Client: The site on this K Homology domain-containing protein mixes greasy side chains with charged ones. How can a helical minibinder cover the first kind while accommodating the second?

The target sequence: MLDITRDRPVKVAVKVAVPVRDHPKFNFVGKLLGPKGNSMKRLQEETMCKMAVLGRGSMRDRKKEEEMRASGDSRYAHLFEDLHVEISTFAAPAEAHARIAYALAEVRRFLVPRN

The starting binder: SRRRIIRQIIREILQATAETVAELLEEARKAGGNSKEAQELLQTAITTRKSGTQAIQRIILLMEEEEE

Folding the sequences together gives this model.
């Protein structure tokens, strides 16, 4: 039975800026995703959060990125924003915040240029 | 620095909490002032704000313990 008073699930979402201007030659998207996307998949499983790399520079094919941005399609409206990671979860408020806090800490480890 | 990163995380949680609370309040307004659904959404908004504050307080306490 669903608890409909204080434990009702909520969606909590956050956007984390990727510091491309501080490190213009570093491949943050490649580091975040890892081989075949496996690093991002593991991050999502460990944190119980959904994650997406969005914004300018998030698409591998730059010509297709420009085409999609110019199309006016709302699914690609994020391409007008600077590169970021969107993190979200759907859970009771205390759990949602615990997940988001942990996810923020883990994602930021990938935003430091180290191998 | 580590302190700058932690402050950034705190700001991000504050913003995420505020956005979720705002959505819940708007849904409560749409549901009607005295409806049972509106009251439940308002309680959820209160719980969400408290939970966000508690998460931030925990992060601040952990930071202070490590400085000690």
């Amino acid at each position: 039975m669903l608890d409909i008073t204080r434990d009702r699930p909520v969606k909590v979402a956050v956007k984390v800026a990727v510091p491309v201007r501080d490190h213009p030659k570093f491949n943050f998207v490649g580091k975040l995703l890892g081989p075949k996307g496996n690093s991002m998949k593991r991050l999502q499983e460990e944190t119980m959060c959904k994650m997406a790399v969005l914004g300018r520079g998030s698409m591998r094919d730059r010509k297709k990125e420009e085409e999609m941005r110019a199309s006016g399609d709302s699914r690609y409206a994020h391409l007008f924003e600077d590169l970021h990671v969107e993190i979200s979860t759907f859970a009771a408020p205390a759990e949602a915040h615990a997940r988001i806090a942990y996810a923020l800490a883990e994602v930021r480890r990938f935003l430091v240029p180290r191998n | 620095s580590r302190r700058r990163i932690i402050r950034q995380i705190i700001r991000e949680i504050l913003q995420a909490t505020a956005e979720t609370v705002a959505e819940l309040l708007e849904e409560a307004r749409k549901a009607g002032g005295n409806s049972k659904e509106a009251q439940e959404l308002l309680q959820t908004a209160i719980t969400t704000r408290k939970s966000g504050t508690q998460a931030i307080q925990r992060i601040i306490l952990l930071m202070e313990e490590e400085e000690e």

Consultant: Every structure and outcome here is computed rather than measured. The binder's first helix lies across the target's strand residues Val10 and Val14 and helix residues His97, Ala101, Leu104 and Arg108. Its second helix meets the target's Pro93, His97 and the loop around Arg8. The starting design is our initial running best.

Client: Take E12K, I13V and I59V. Is predicted binding stronger or weaker?

Consultant: Much weaker, with no reliable pose. Binder Glu12 forms a salt bridge with target Arg108, which lysine would probably repel. Valine also shortens binder Ile13, which covers target Ala101 and Leu104, while binder Ile59 only grazes Ala101. The blame cannot be divided.

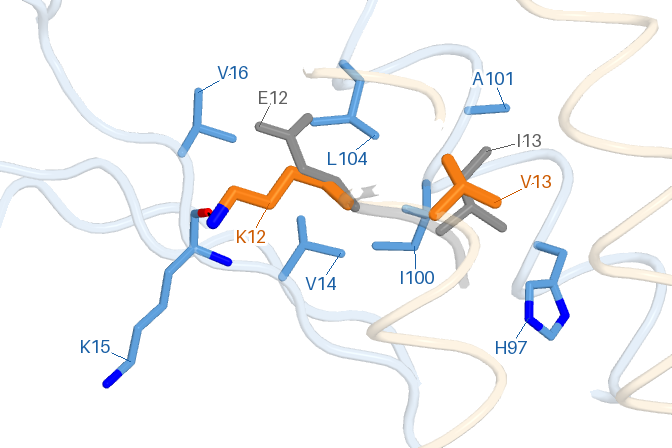
E12K and I13V near target Val14, Ala101 and Leu104, with old side chains gray, new ones orange and target residues blue. Throughout, dashed lines are the polar contacts of just the one model drawn; the text counts only contacts that most of the models share.

Client: Is the binder expected to bind better with T20V, T47Y and A55N?

Consultant: No, far worse, and its placement is uncertain. Binder Thr20 rests on target Val10 and hydrogen-bonds to the Lys11 backbone; valine has a similar shape but no hydroxyl. Tyrosine adds bulk beside target Pro93, and asparagine adds polarity near target His97. Any could matter.

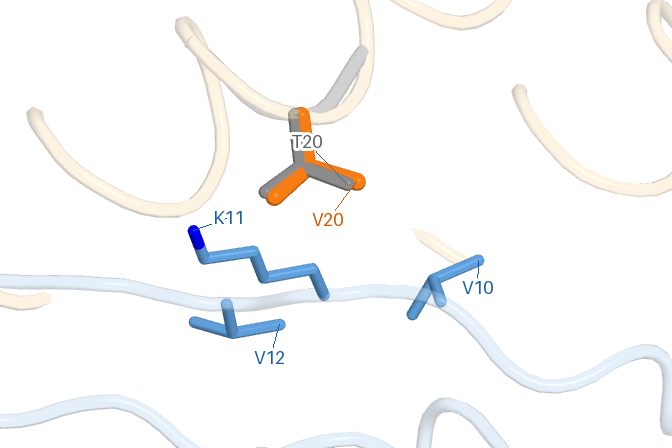
T20V laid onto the earlier pose, beside target Val10, Lys11 and Val12.

Client: Is modelled binding gained or reduced with I5K, E12D and T48V?

Consultant: Greatly reduced, again without a trustworthy pose. Lysine puts positive charge where binder Ile5 brushes target Arg108. Aspartate keeps Glu12's charge on a shorter arm, and binder Thr48 has only glancing contacts to lose. Repulsion is plausible but unproven.

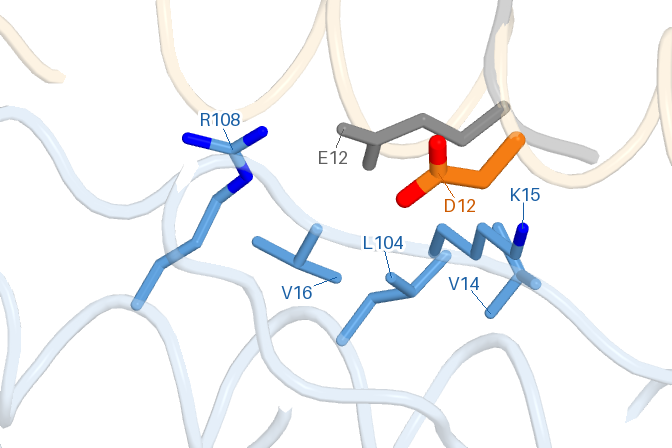
E12D laid onto the earlier pose, near target Val14, Leu104 and Arg108.

Client: Stronger or weaker in the prediction for I9V, E12A and L24Y?

Consultant: Far weaker, with no dependable pose. Valine trims binder Ile9, which lies against target Leu104 and Arg108, and alanine cannot make Glu12's salt bridge. Tyrosine also enlarges binder Leu24 beside target Val10.

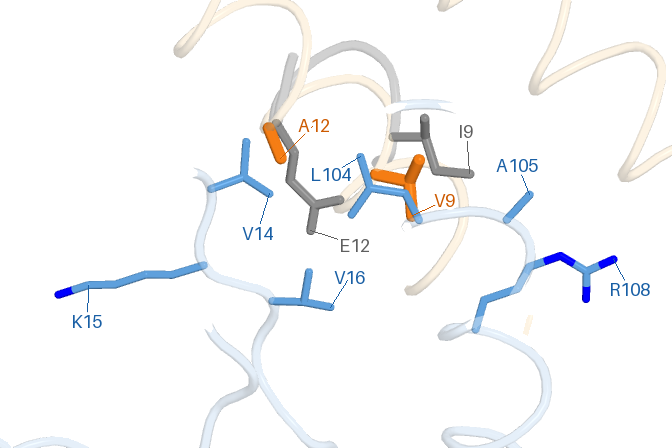
E12A and I9V near target Val14, Leu104 and Arg108.

Client: Do A16S, E40L and A55M improve predicted binding?

Consultant: No, it is much worse. Binder Ser16 trades alanine's contact with target Val14 for a hydrogen bond to the Ala13 backbone. Binder Leu40 reaches target Asp7, and Met55 reaches target His97, Ile100 and Ala101. But the pose shifts and the Arg108 salt bridge disappears, so the new contacts may come at the expense of the original fit.

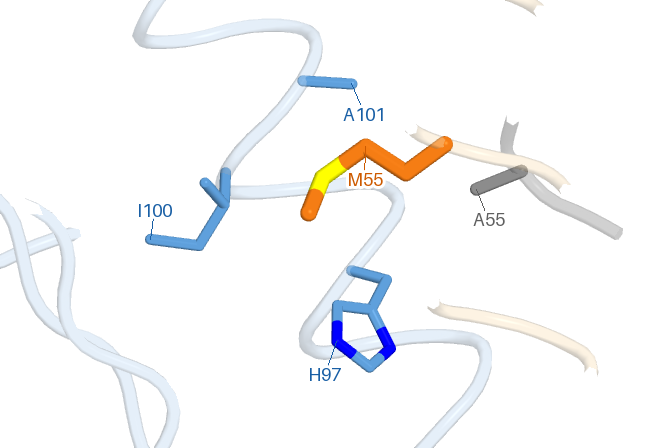
A55M beside target His97, Ile100 and Ala101.

Client: With E40D, T47R and K50R, is computed binding gained or reduced?

Consultant: Neither; it is about unchanged. Binder Arg47 only skims target Asp7 and Pro93, where threonine rested on Pro93. Binder Asp40 grazes target Arg8, and position 50 makes no lasting contact either way. The starting design remains the running best.

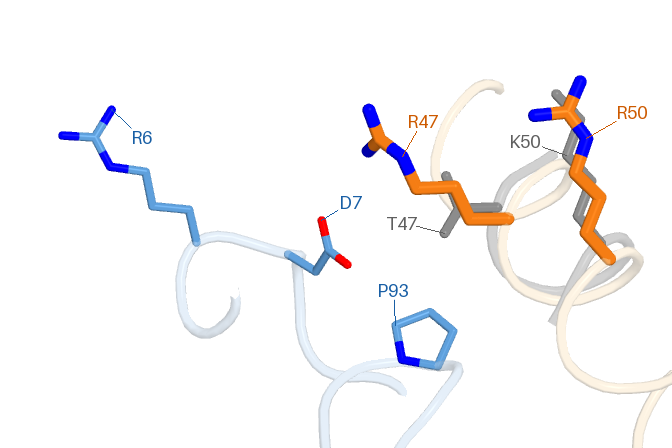
T47R and K50R, with target Arg6, Asp7 and Pro93.

Client: Which word fits the prediction for L14R, L42R and T47K: stronger or weaker?

Consultant: Stronger. Binder Lys47 gives up threonine's Pro93 contact for a salt bridge with the target's loop residue Asp7. Hydrogen bonds also appear from binder Gln8 to target Arg108 and from binder Ser51 to the target's Pro93 backbone. Positions 14 and 42 make no sustained target contact before or after, so lysine is the likeliest contributor, though it is not tested alone. All three changes enter the running best.

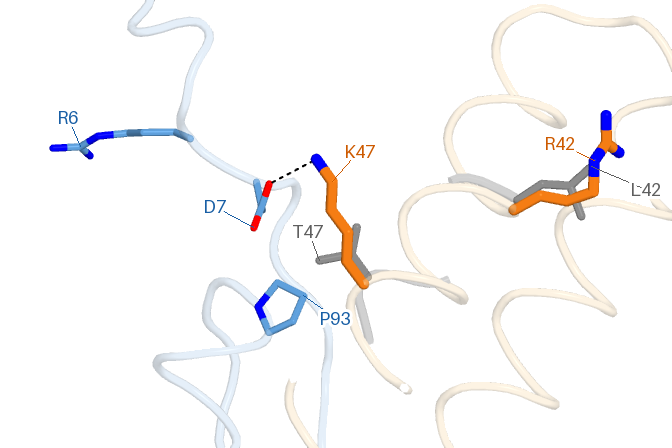
T47K and L42R, with target Arg6, Asp7 and Pro93.

Client: Does the model favor adding Q8N, E40N and S51A?

Consultant: No, binding is predicted to be worse. Binder Asn8 falls short of glutamine's hydrogen bond to target Arg108. Glu40's salt bridge with target Arg8 becomes a hydrogen bond from neutral asparagine. Binder Ala51 lacks the hydroxyl that bonded to target Pro93 and His97. These polar losses may add up.

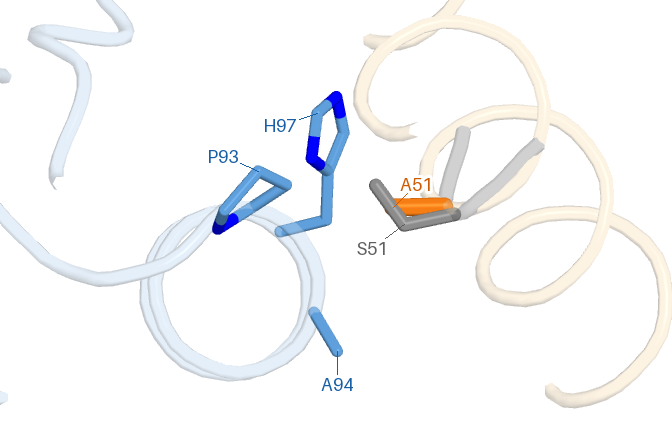
S51A beside target Pro93, Ala94 and His97.

Client: Is expected binding gained or reduced with I5L, Q8R and K47H?

Consultant: Sharply reduced. Binder Leu5 loosens its contact with target Arg108, and the new arginine loses Gln8's hold on it, perhaps through repulsion. Binder His47 hydrogen-bonds to target Asp7, but histidine is mostly uncharged and the salt bridge goes. Binder Ile13 also loses target Ala101.

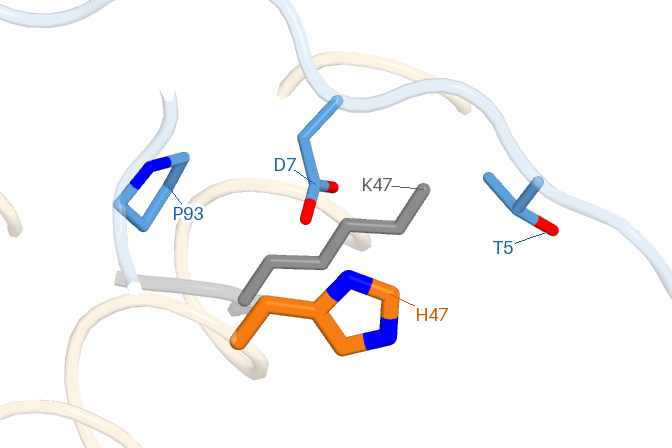
K47H near target Thr5, Asp7 and Pro93.

Client: Are I5Q, E12V and L41W predicted to make binding stronger or weaker?

Consultant: Weaker. Valine at binder position 12 keeps target Val14 but loses Leu104 and the Arg108 salt bridge, and binder Gln5 merely brushes Arg108. Binder Trp41 lies against target Arg8 as leucine does, but binder Glu37's salt bridge there is lost. Both target arginines lose an acidic partner, which may explain the result.

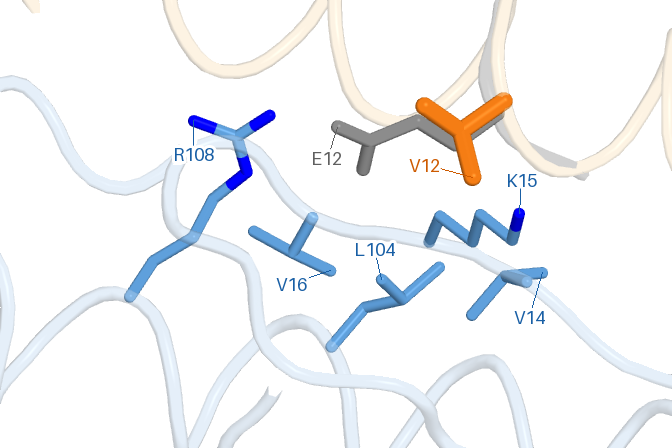
E12V near target Val14, Leu104 and Arg108.

Client: Is modelled binding better with I5L, Q8L and T20I?

Consultant: No, far worse. Binder Ile20 touches target Val10 and Val12 but cannot make threonine's bond to the Lys11 backbone. Binder Leu5 stays against target Arg108, while Leu8, Ile9 and Glu12 lose their hold on it. The missing hydroxyl may help unseat the first helix, but no change is isolated.

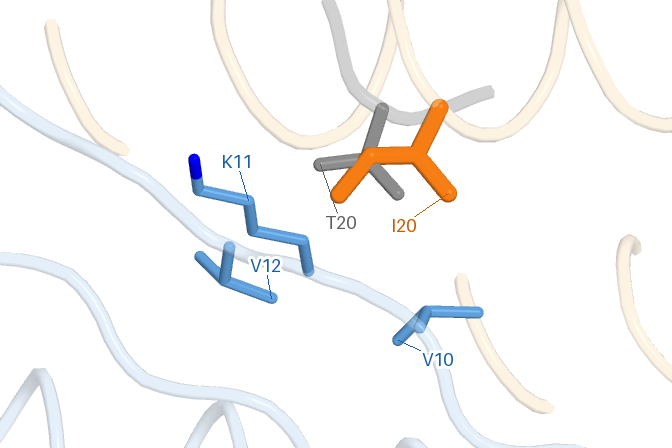
T20I beside target Val10, Lys11 and Val12.

Client: Is predicted binding gained or reduced with E12R, A16E and E19H?

Consultant: Heavily reduced, and no pose is convincing. Arginine would face target Arg108 with a like charge, and glutamate would crowd the target strand around Val14, where binder Ala16 sits. Binder Glu19 only skirts target Ala13, so histidine's role is unclear.

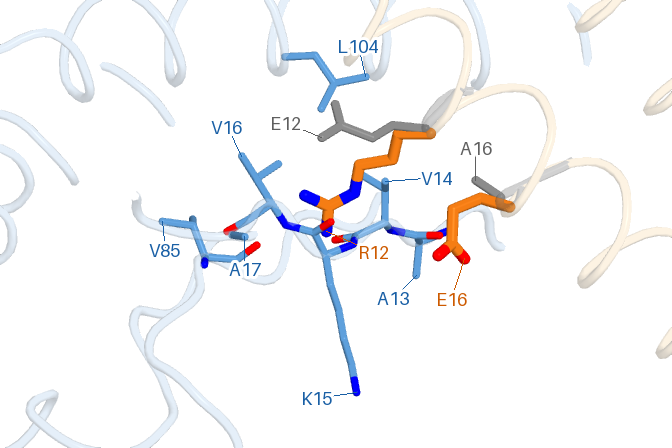
E12R and A16E laid onto the earlier pose, near target Ala13, Val14 and Leu104.

Client: For Q8T, E12R and E40L, is computed binding stronger or weaker?

Consultant: Neither; about equal, but in a different pose. Binder Arg12 now meets target Tyr102, Leu40 meets target Asp22, and Thr8 has no lasting partner. Their former links to target Arg108 and Arg8 are gone, so this candidate does not show that arginine suits the original site. The running best stays.

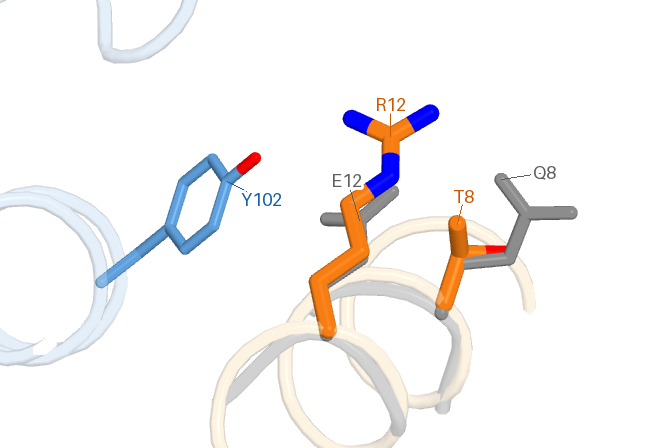
E12R and Q8T with target Tyr102, the old binder laid onto the new pose.

Client: Should we expect better binding with I5W, T20N and E37D?

Consultant: No, the prediction is much worse. Binder Trp5 adds target Val16 to isoleucine's Arg108 contact, but the pose shifts and binder Gln8 and Ile9 leave Arg108. Binder Asn20 keeps the bond to target Lys11 yet loses Val10, and the shorter Asp37 misses target Arg8. Tryptophan's bulk may be displacing the helix.

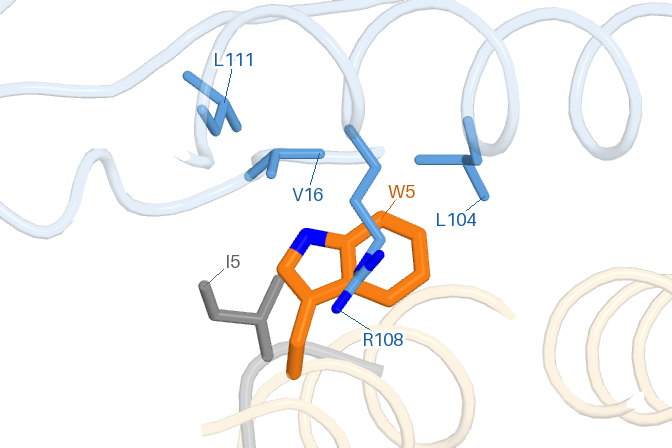
I5W near target Val16, Leu104 and Arg108, the old binder laid onto the new pose.

Client: Is modelled binding gained or reduced with E12N, L41M and K47M?

Consultant: Greatly reduced. Binder Asn12 still touches target Val14 and Leu104, and Met41 still touches target Arg8, while Met47 turns to target Leu2 and Pro93. But the salt bridges from binder positions 12, 37 and 47 vanish, suggesting that packing alone does not replace charge pairing here.

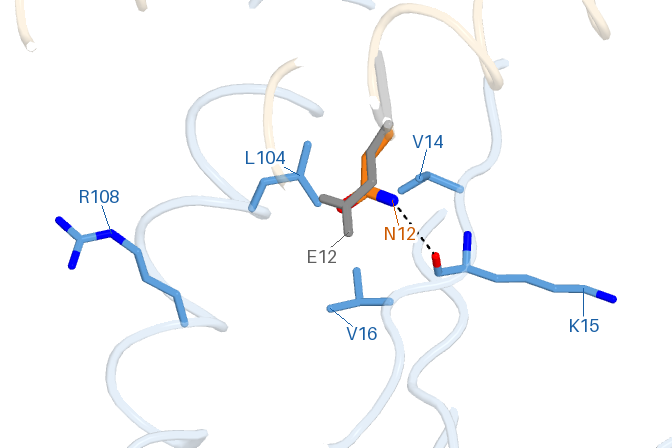
E12N near target Val14, Leu104 and Arg108.

Client: Stronger or weaker, as predicted, with I9L, A16I and S51A?

Consultant: Much weaker. Binder Leu9 keeps isoleucine's contacts and adds target Ala105, and Ile16 presses more closely than alanine on target Val12 and Val14. Yet binder Glu12 loses Val14, Gln8 loses its bond to target Arg108, and Ala51 lacks serine's hydrogen bonds. Crowding at position 16 is a possible cause.

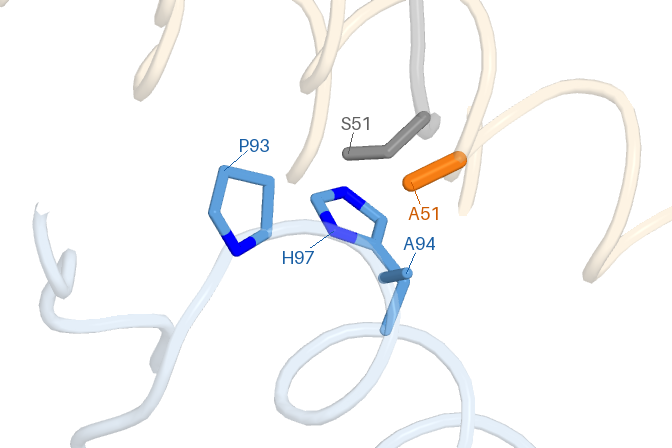
S51A against target Pro93, Ala94 and His97.

Client: Is the binder predicted to bind better with Q8L, E12D and E40D?

Consultant: Yes, better, and all three changes are carried forward. Binder Asp12 retains the salt bridge with target Arg108 and the contacts with Val14 and Leu104. Binder Leu8 lies along Arg108 without glutamine's hydrogen bond, while Asp40 gives up the salt bridge with target Arg8. Binder Ser51 also loses its bond to target Pro93, so the contacts do not explain the gain. Q8L and E12D each appear in much weaker candidates too, suggesting that their companions matter.

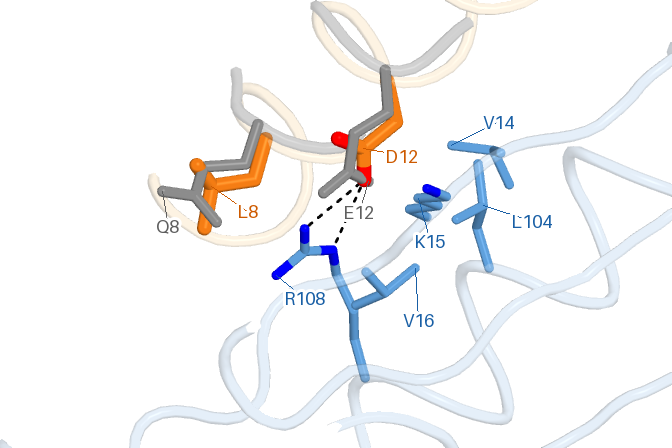
E12D and Q8L near target Val14, Leu104 and Arg108.

Client: Is expected binding gained or reduced with I9Y, T17F and L41W?

Consultant: Steeply reduced. Binder Tyr9 leaves target Leu104, Ala105 and Arg108 for Val16. Binder Phe17 replaces threonine's hydrogen bond to target His97 with broader packing, while Trp41 keeps target Arg8. The pose shifts, and binder Ile5 and Leu8 lose Arg108, perhaps because the first helix cannot accommodate these rings.

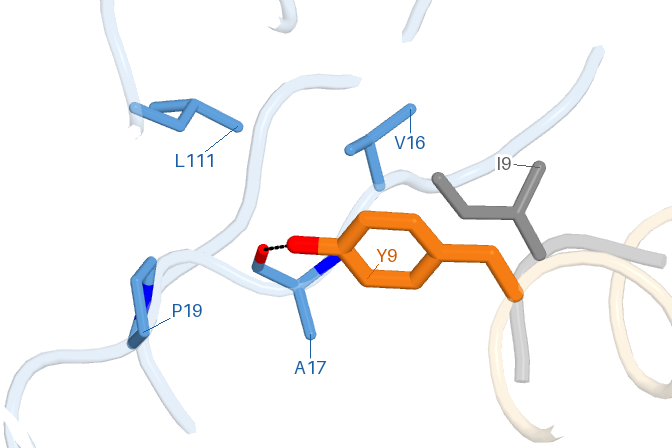
I9Y near target Val16, Ala17 and Pro19, the old binder laid onto the new pose.

Client: Which design is best overall?

Consultant: The one carrying Q8L, E12D, L14R, E40D, L42R and T47K. It is predicted to bind better than the start, with a confidently modelled interface.

Its sequence: SRRRIIRLIIRDIRQATAETVAELLEEARKAGGNSKEAQDLRQTAIKTRKSGTQAIQRIILLMEEEEE

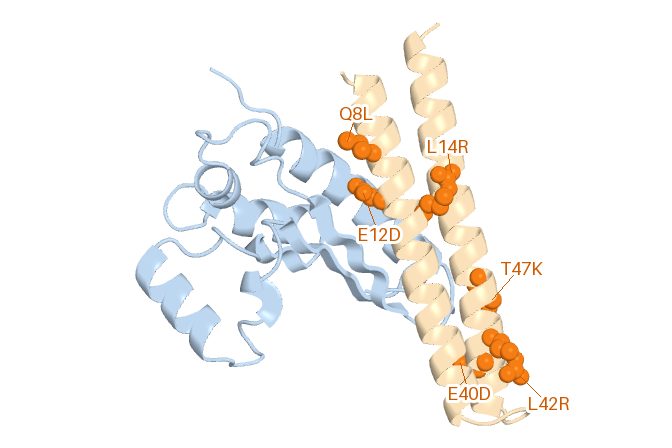
The final complex, target pale blue and binder pale orange, with side chains that differ from the start as orange spheres.

Client: What does this target want from a binder?

Consultant: The predictions favor an acid at binder position 12 against target Arg108, surrounded by aliphatic Ile5, Leu8, Ile9 and Ile13, which together cover Arg108, Leu104 and Ala101. They favor binder Thr17 bonding to target His97, Thr20 bonding to the Lys11 backbone, Leu24 covering Val10, and a small Ser51 beside Pro93 and His97. At the target's loop, binder Lys47 pairs with Asp7, while Glu37 and Leu41 engage Arg8.

They disfavor positive charge facing target Arg108, neutral replacements for the salt-bridging binder residues at 12 and 47, loss of those hydroxyls, and added bulk at binder positions 5, 9, 16 and 17. Since the changes come in groups, each preference is an inference.